# Design review of a minibinder against ribose-5-phosphate isomerase

The target was ribose-5-phosphate isomerase from Alteromonadales.

Target sequence: MKYGLIILVLLSSSAFANNELSVCESHQSKYEKQSCLNQLIEEKKRDLRVITAEVNAIVVSQEETGISRGLGKEFSLNTENFKTYLNSHCSLYLGAIGANMGTGSVVASMECEYVMLEQRIKALSFIKR

Starting binder sequence: MAYVYEDKDNELLEIEINGAIYAILRDKKTGKIYVFPFDPGAEKISEEEAEKYLEKYLKEAAQ

In silico complex, binder last:
């Protein structure tokens, strides 16, 4: 019985993670959907900037103990590398799903960006706890 | 524009200064100030200047 319960919980958790994007799928107009997605993305960009600043404080304070020299510079580079990775990944995504042309590419690009921002926020949250 | 955020551990100001976005964070327990520029090559701002921005916008947000 313990194996079956664990499997069901894990599957349910995976499905739940995608619900915020689905809020924007109720809109029938392309402009309404894009406006909805833009709002979600701007909220996540703000959340990302907040967690980035908090992690920087942790990183700089740890560097000042003298154990982790250069950690602040490493974090700044890591932050820039995330921006580059996001752009590269979403370009790859558009190509992979055949949406690199036309109006369908705008929505797909926005959804890709949202997912990338969510993943980055989650990764940084491990550092903050 | 400026955005103010606060939780139990930190006071944070996100502010644009001369076209660059900065996060100014104060640890509430130690009083230590951290400045993170989001734009590469942004001008350095002093902790004194950062504290002035933070105090100004925290007061404005409390009103």
């Amino acid at each position: 019985m313990k194996y079956g319960l664990i499997i069901l919980v894990l599957l349910s958790s995976s499905a739940f993670a995608n619900n915020e994007l689905s809020v924007c799928e109720s809109h029938q107009s392309k402009y309404e959907k894009q406006s909805c997605l833009n709002q979600l993305i701007e909220e996540k960009k703000r959340d990302l900037r907040v967690i980035t600043a908090e992690v920087n404080a942790i990183v700089v304070s740890q560097e000042e103990t003298g154990i982790s020299r250069g950690l602040g510079k490493e974090f700044s580079l890591n932050t820039e590398n995330f921006k580059t990775y996001l752009n590269s990944h979403c370009s790859l995504y558009l190509g992979a799903i055949g949406a690199n042309m036309g109006t369908g590419s705008v929505v797909a690009s926005m959804e890709c960006e949202y997912v990338m921002l969510e993943q980055r926020i989650k990764a940084l949250s491990f550092i903050k706890r | 524009m400026a955005y103010v955020y606060e939780d139990k551990d930190n006071e944070l100001l996100e502010i644009e200064i001369n076209g660059a976005i900065y996060a100014i964070l104060r640890d509430k327990k130690t009083g230590k100030i951290y400045v993170f520029p989001f734009d590469p090559g942004a001008e350095k701002i002093s902790e004194e200047e950062a504290e002035k921005y933070l105090e100004k916008y925290l007061k404005e947000a409390a009103q």

Every structure and every change in binding described here was computed, and none was measured.

## 1. Y34W

The replacement Y34W made the binder far less likely to bind, by the model, than the starting design, which served as the template. Y34, on the binder's fourth strand, had rested against A57 and V60 of a target helix. The mutant could not be placed reliably, perhaps because the larger indole did not fit that small hydrophobic patch.

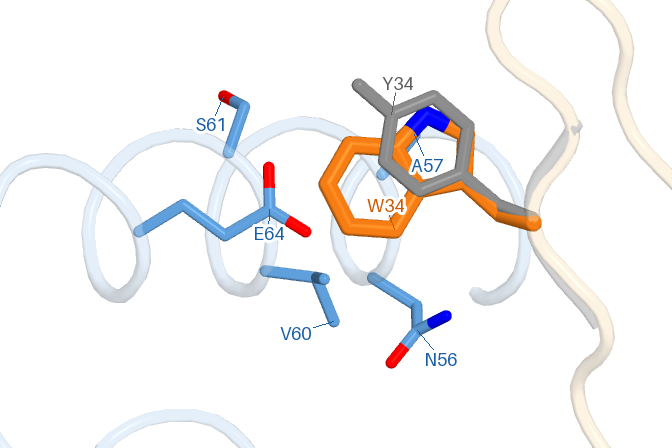
Y34W laid onto the template's pose, with the old side chain gray, the new one orange and target N56, A57, V60, S61 and E64 blue. Each close-up shows one of several predicted models, with close polar atoms joined by dashes; the text counts only contacts that most of the models share.

## 2. Y34I

With Y34I, the binder was predicted to bind much more weakly. No dependable pose remained to compare with tyrosine's contacts to target A57 and V60. Isoleucine is hydrophobic but short and branched, which suggested that the site needed the reach and flat shape of the original ring.

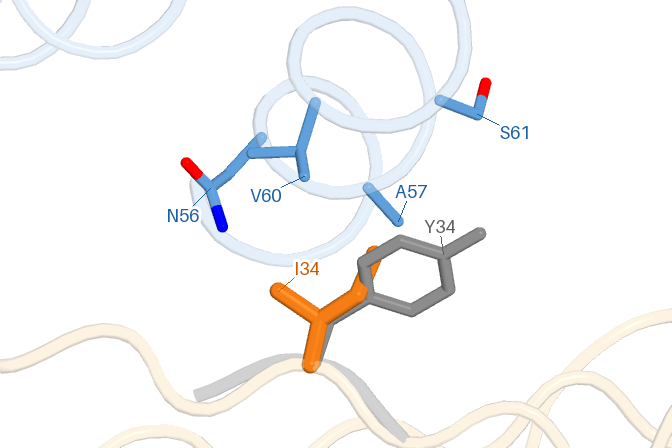
Y34I overlaid on the template's pose, near target N56, A57, V60 and S61.

## 3. F38P

F38P, in a binder loop, gave a far poorer predicted binder. F38 had lain against target R49 and T52 and made a backbone hydrogen bond to target K83, whereas the mutant's position was uncertain. Proline removes the aromatic ring and constrains the backbone, and either effect could have been responsible.

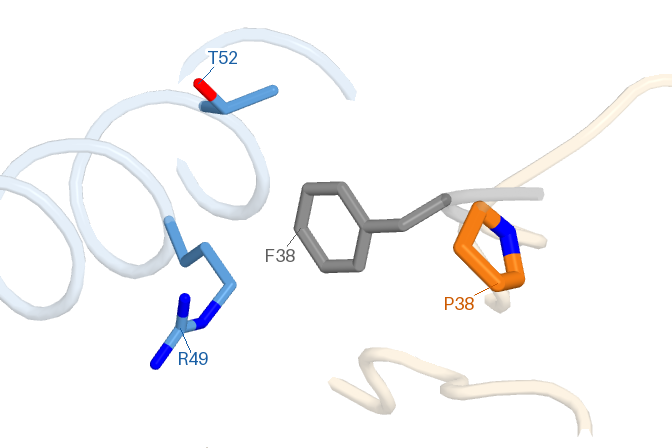
F38P superimposed on the template's pose, with target R49 and T52.

## 4. A23F

A23F, on the third strand, was predicted to destabilize the complex severely. The alanine had only grazed target A53, and with phenylalanine the model found no convincing arrangement. Any space beside that methyl group was probably too small for a ring.

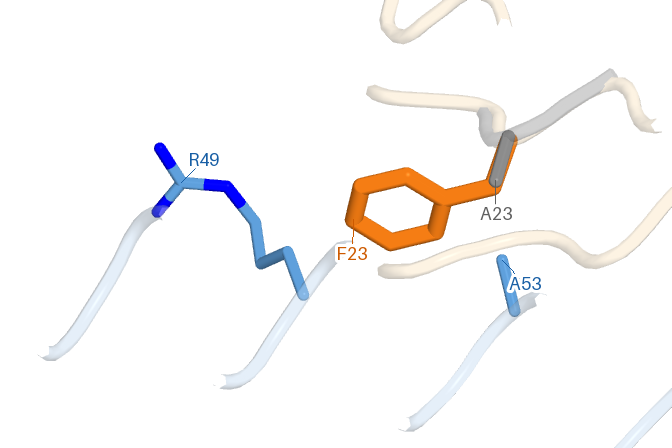
A23F set onto the template's pose, beside target R49 and A53.

## 5. Y3K

The Y3K mutant was less likely to bind, by the model. Y3, on the first strand, had leaned on target R46, and the lysine version had no trustworthy pose. An aromatic ring can lie favorably against arginine, while lysine presumably gave up that surface and brought a competing positive charge.

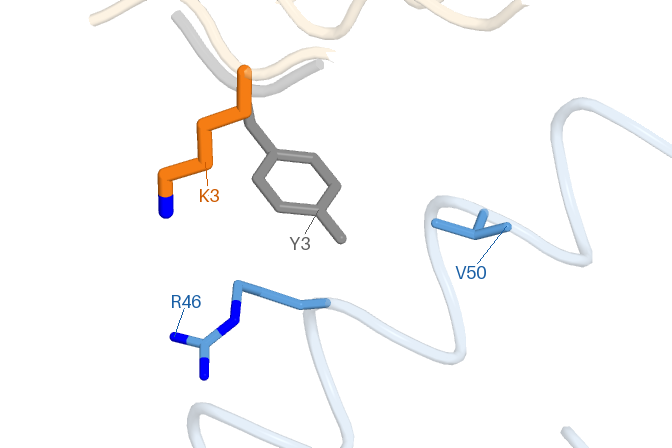
Y3K with target R46 and V50.

## 6. E14D and I21H

Together, E14D and I21H were predicted to tighten binding, and this mutant became the template. On the second strand, D14 kept the packing and salt bridge that E14 had made with target R49, using a shorter side chain. On the third strand, neither I21 nor H21 touched the target consistently. The contacts did not explain the gain, and neither replacement was tested alone.

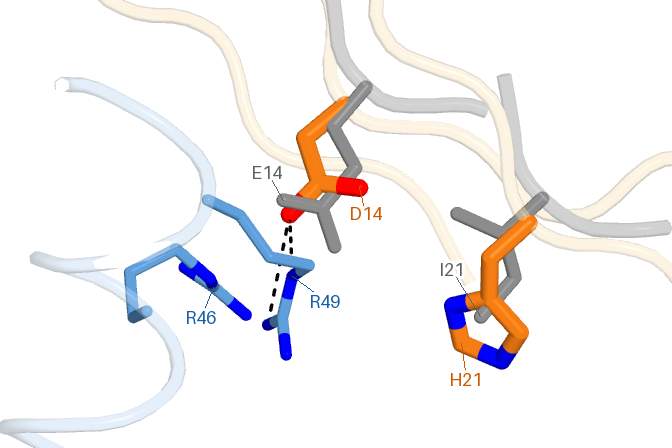
E14D and I21H with target R46 and R49.

## 7. A23N

A23N produced a poorer predicted binder than the new template. Asparagine made fuller contact with target A53 than alanine had, but the binder shifted. Its D7 gained a salt bridge to target K128, its D14 packing moved from target R49 to R46, its F36 moved from target T52 to A53, and its L25 lost target A53. Pressing a polar amide against a methyl group may have cost more than the new contacts returned.

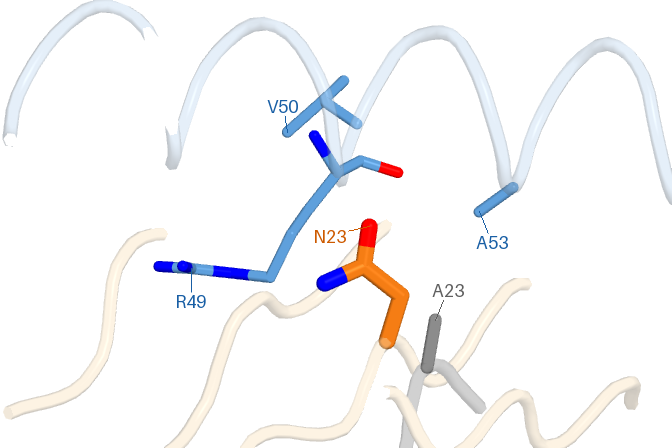
A23N near target R49, V50 and A53.

## 8. Y3R

Y3R left predicted binding about unchanged and was not kept. Like tyrosine, the arginine lay against target R46, although this brought two positive charges together. Guanidinium groups can stack, which may have offset the repulsion.

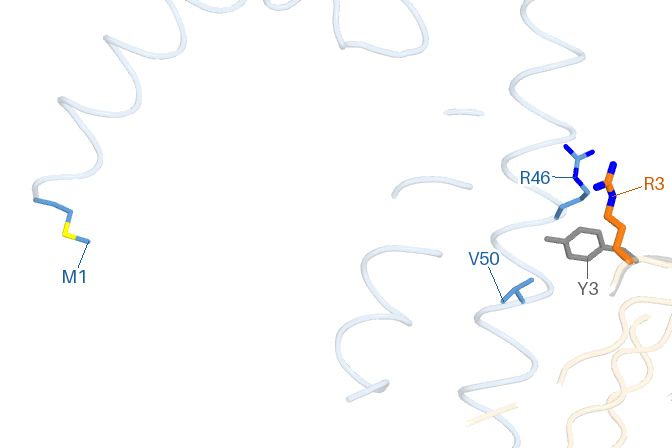
Y3R alongside target M1, R46 and V50.

## 9. Y5E

The binder carrying Y5E was predicted to bind more weakly. Y5, on the first strand, had covered target V50, whereas glutamate lost that contact and sat near target E54. Trading hydrophobic packing for repulsion between acids was the likely cost.

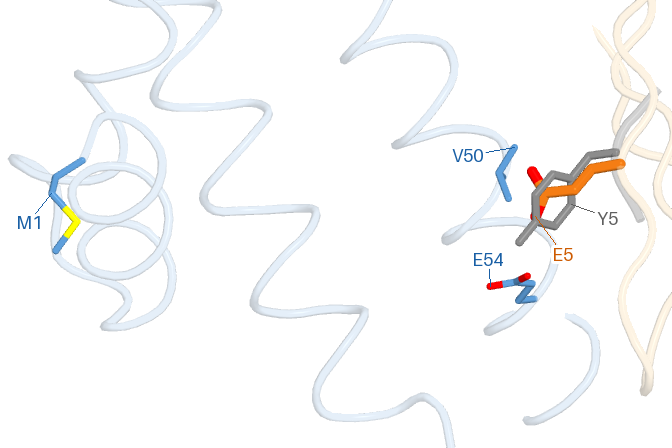
Y5E with target M1, V50 and E54.

## 10. Y3E and L25S

Combining Y3E with L25S made binding far less likely, by the model. Binder Y3 had contacted target R46, and L25, on the third strand, had rested on target A53 and E54. The mutant could not be positioned with confidence. Both replacements removed nonpolar surface, which may have outweighed any attraction between the new glutamate and target R46, but their effects could not be separated.

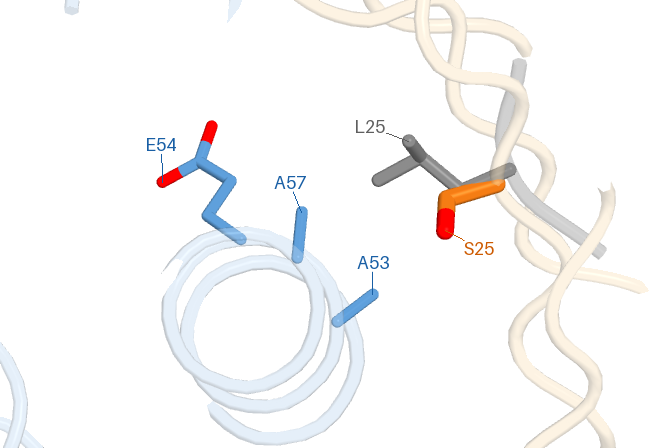
L25S with target A53, E54 and A57.

## 11. K32H

K32H was predicted to destabilize the complex greatly. K32, on the fourth strand, had formed a salt bridge with target E64, and no reliable pose emerged with histidine. Being shorter and mostly uncharged at neutral pH, histidine probably could not sustain that pairing.

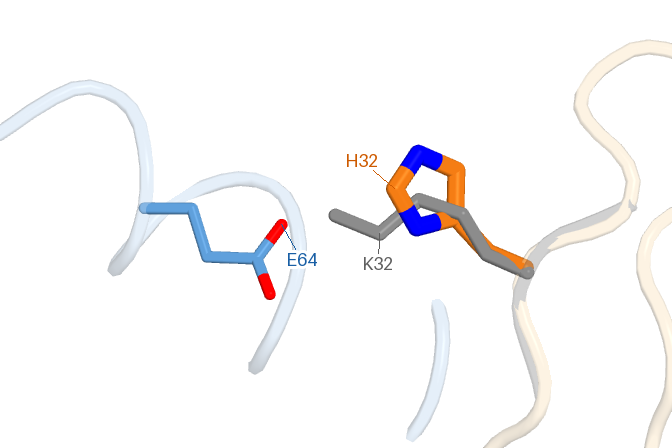
K32H laid onto the template's pose, next to target E64.

## 12. A23V

A23V gave a better predicted binder and was carried forward into the template. Where alanine had only brushed target A53, valine nestled against both R49 and A53. As the pose adjusted, binder D7 gained a salt bridge to target K128 and binder L12 reached target E54. Binder D14 moved its packing from target R49 to R46, while binder L25 and F36 lost target A53 and T52, respectively.

Much of this rearrangement had also accompanied A23N, so the benefit more plausibly came from valine itself, which was nonpolar and apparently the right size for the gap.

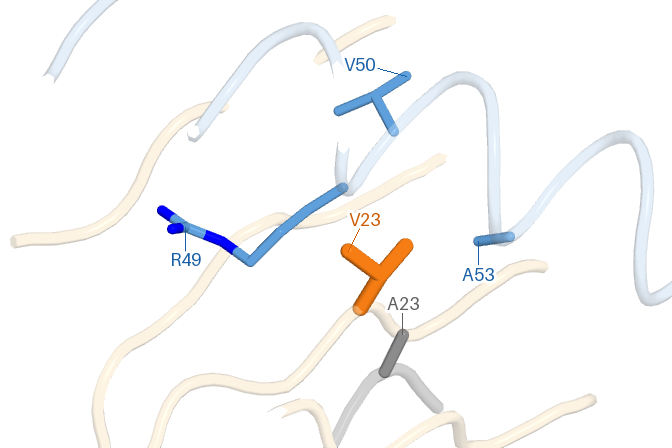
A23V beside target R49, V50 and A53.

## 13. F36L

F36L weakened predicted binding relative to the updated template. F36, on the fourth strand, had spanned target A53, N56 and A57, while leucine met T52, A53 and N56 in a shifted pose. The broader ring may have covered this stretch of helix better.

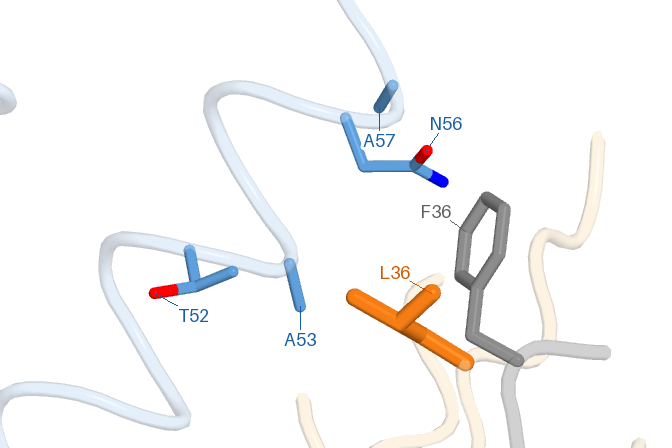
F36L with target T52, A53, N56 and A57.

## 14. Y34I

Repeated on the template containing V23, Y34I again gave a far poorer predicted binder. Tyrosine had still been seated on target A57 and V60, and the mutant again lacked a credible pose. The gains elsewhere had apparently not relaxed the need for this side chain.

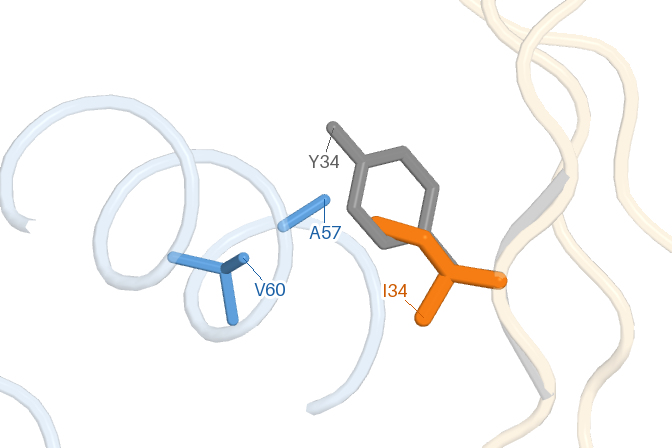
Y34I overlaid on the template's pose, with target A57 and V60.

## 15. N10D

The model judged the N10D mutant much less likely to bind. N10, on the second strand, had made only glancing contact with target E54, yet the aspartate version could not be placed reliably. Since the two side chains are nearly the same size, a new negative charge near that glutamate was the likeliest cause.

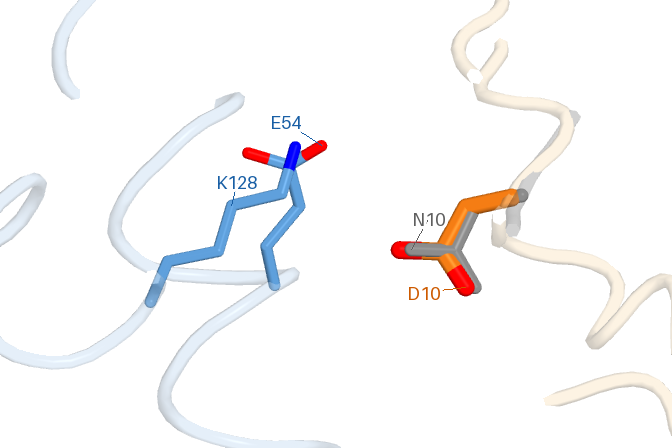
N10D superimposed on the template's pose, near target E54 and K128.

## 16. F38R

Predicted binding was far weaker with F38R. The loop phenylalanine had sat against target R49 and T52, and the arginine mutant had no well-defined placement. A positive charge was probably unwelcome beside target R49, although the earlier proline result suggested that losing the ring could itself be costly.

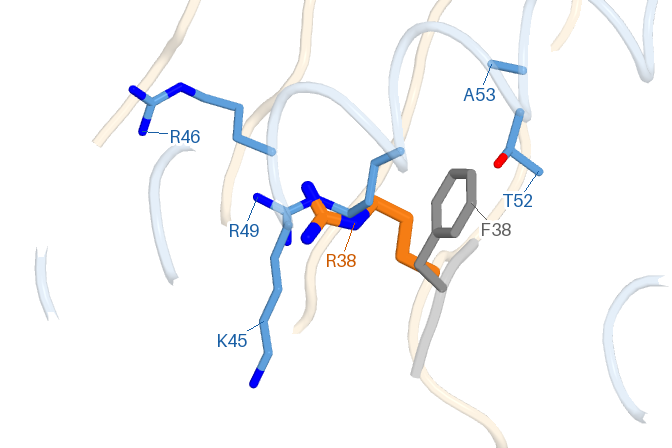
F38R set onto the template's pose, with target K45, R46, R49, T52 and A53.

## 17. Y3R

Y3R, made this time on the template containing V23, was predicted to destabilize the complex. Arginine again took over tyrosine's contact with target R46, with like charges close together, but now the binder shifted. The earlier tolerance therefore seemed to depend on the surrounding geometry.

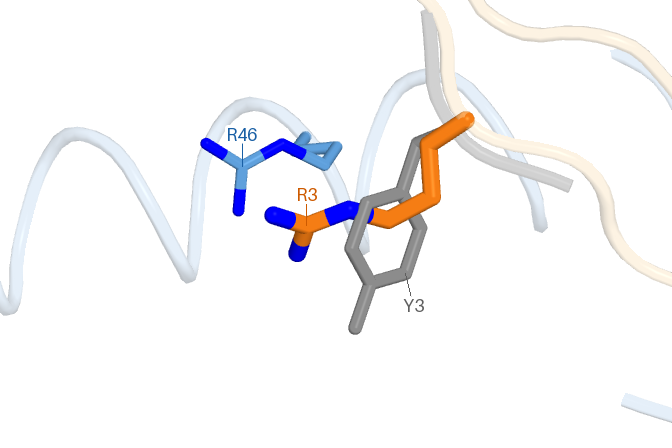
Y3R next to target R46.

## 18. Y5K

The Y5K mutant was predicted to bind more tightly and became the template. By this stage Y5 had been only skimming target V50, whereas lysine formed a salt bridge with target E54, despite lying near target K128. The pose shifted, bringing binder Y3 and L12 onto target V50. Set beside Y5E, this suggested that position 5 benefited from a charge complementary to target E54.

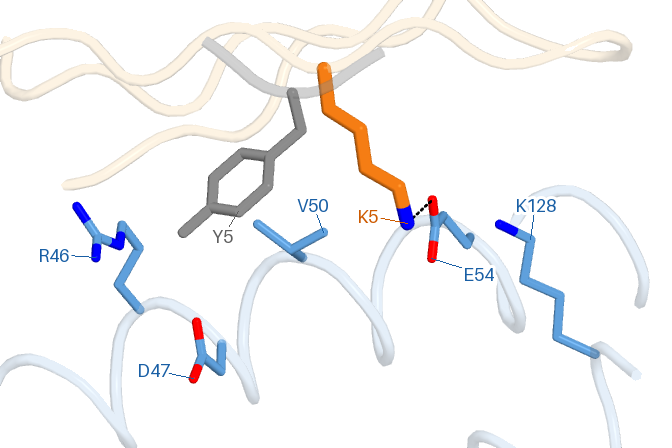
Y5K with target R46, D47, V50, E54 and K128.

## 19. F36L

On the template containing K5, F36L made no appreciable difference to predicted binding and was not adopted. Leucine retained phenylalanine's contacts with target A53 and N56 and added T52, while binder D14 lost its packing against target R46. F36 had no longer reached target A57 in this template, which may explain why the replacement cost less than before.

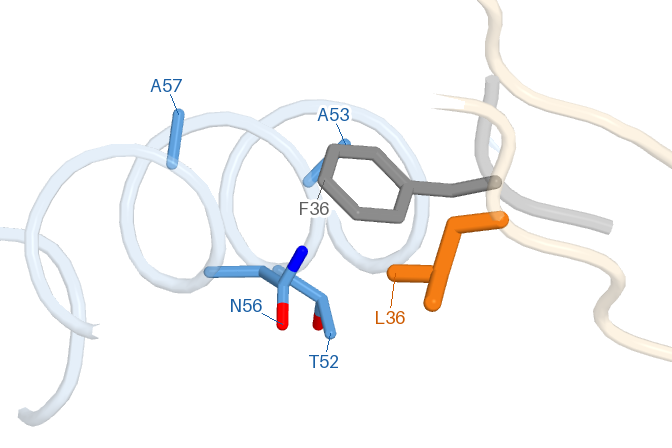
F36L near target T52, A53, N56 and A57.

## The final design

The best design was mutant 18, which carried Y5K, E14D, I21H and A23V. It was a far better predicted binder than the starting design, and its interface was modelled with confidence.

Final binder sequence: MAYVKEDKDNELLDIEINGAHYVILRDKKTGKIYVFPFDPGAEKISEEEAEKYLEKYLKEAAQ

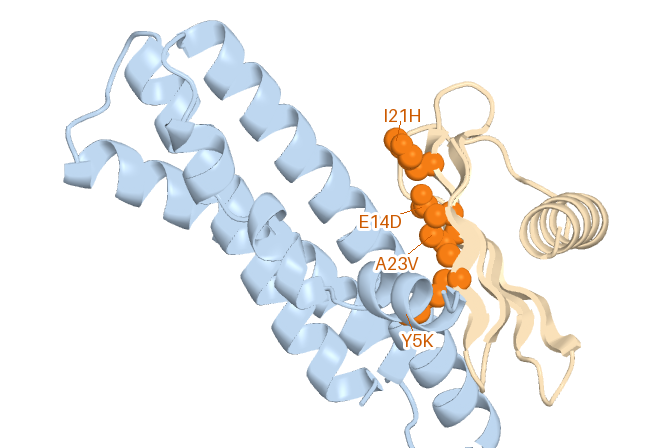
The whole final complex, with the target pale blue, the binder pale orange and the side chains that differ from the start as orange spheres.

## What the predictions favored

The predictions favored aromatic and aliphatic side chains laid along the target's helical surface. Binder Y34 on target A57 and V60, and binder F38 on target R49, T52 and A53, tolerated none of the replacements tried. Tyrosine was the safest choice at binder position 3, against target R46 and V50. Position 23 did best with a compact hydrophobic residue, valine, and position 36 accepted leucine for phenylalanine in only one of two templates. Binder L12, H21 and L25 also contacted the target in the final model, though none was varied alone.

Around this packing, the predictions favored complementary charges: binder K5 with target E54, binder K32 with target E64, and an acid at binder position 14 with target R49. Binder D7 paired with target K128 but was never varied.

The predictions argued against new acids at binder positions 5 and 10 near target E54, and against positive side chains at positions 3 and 38 near the target's arginines. They also disfavored a bulky or polar residue at position 23, loss of the lysine at 32, and replacement of Y34 or F38.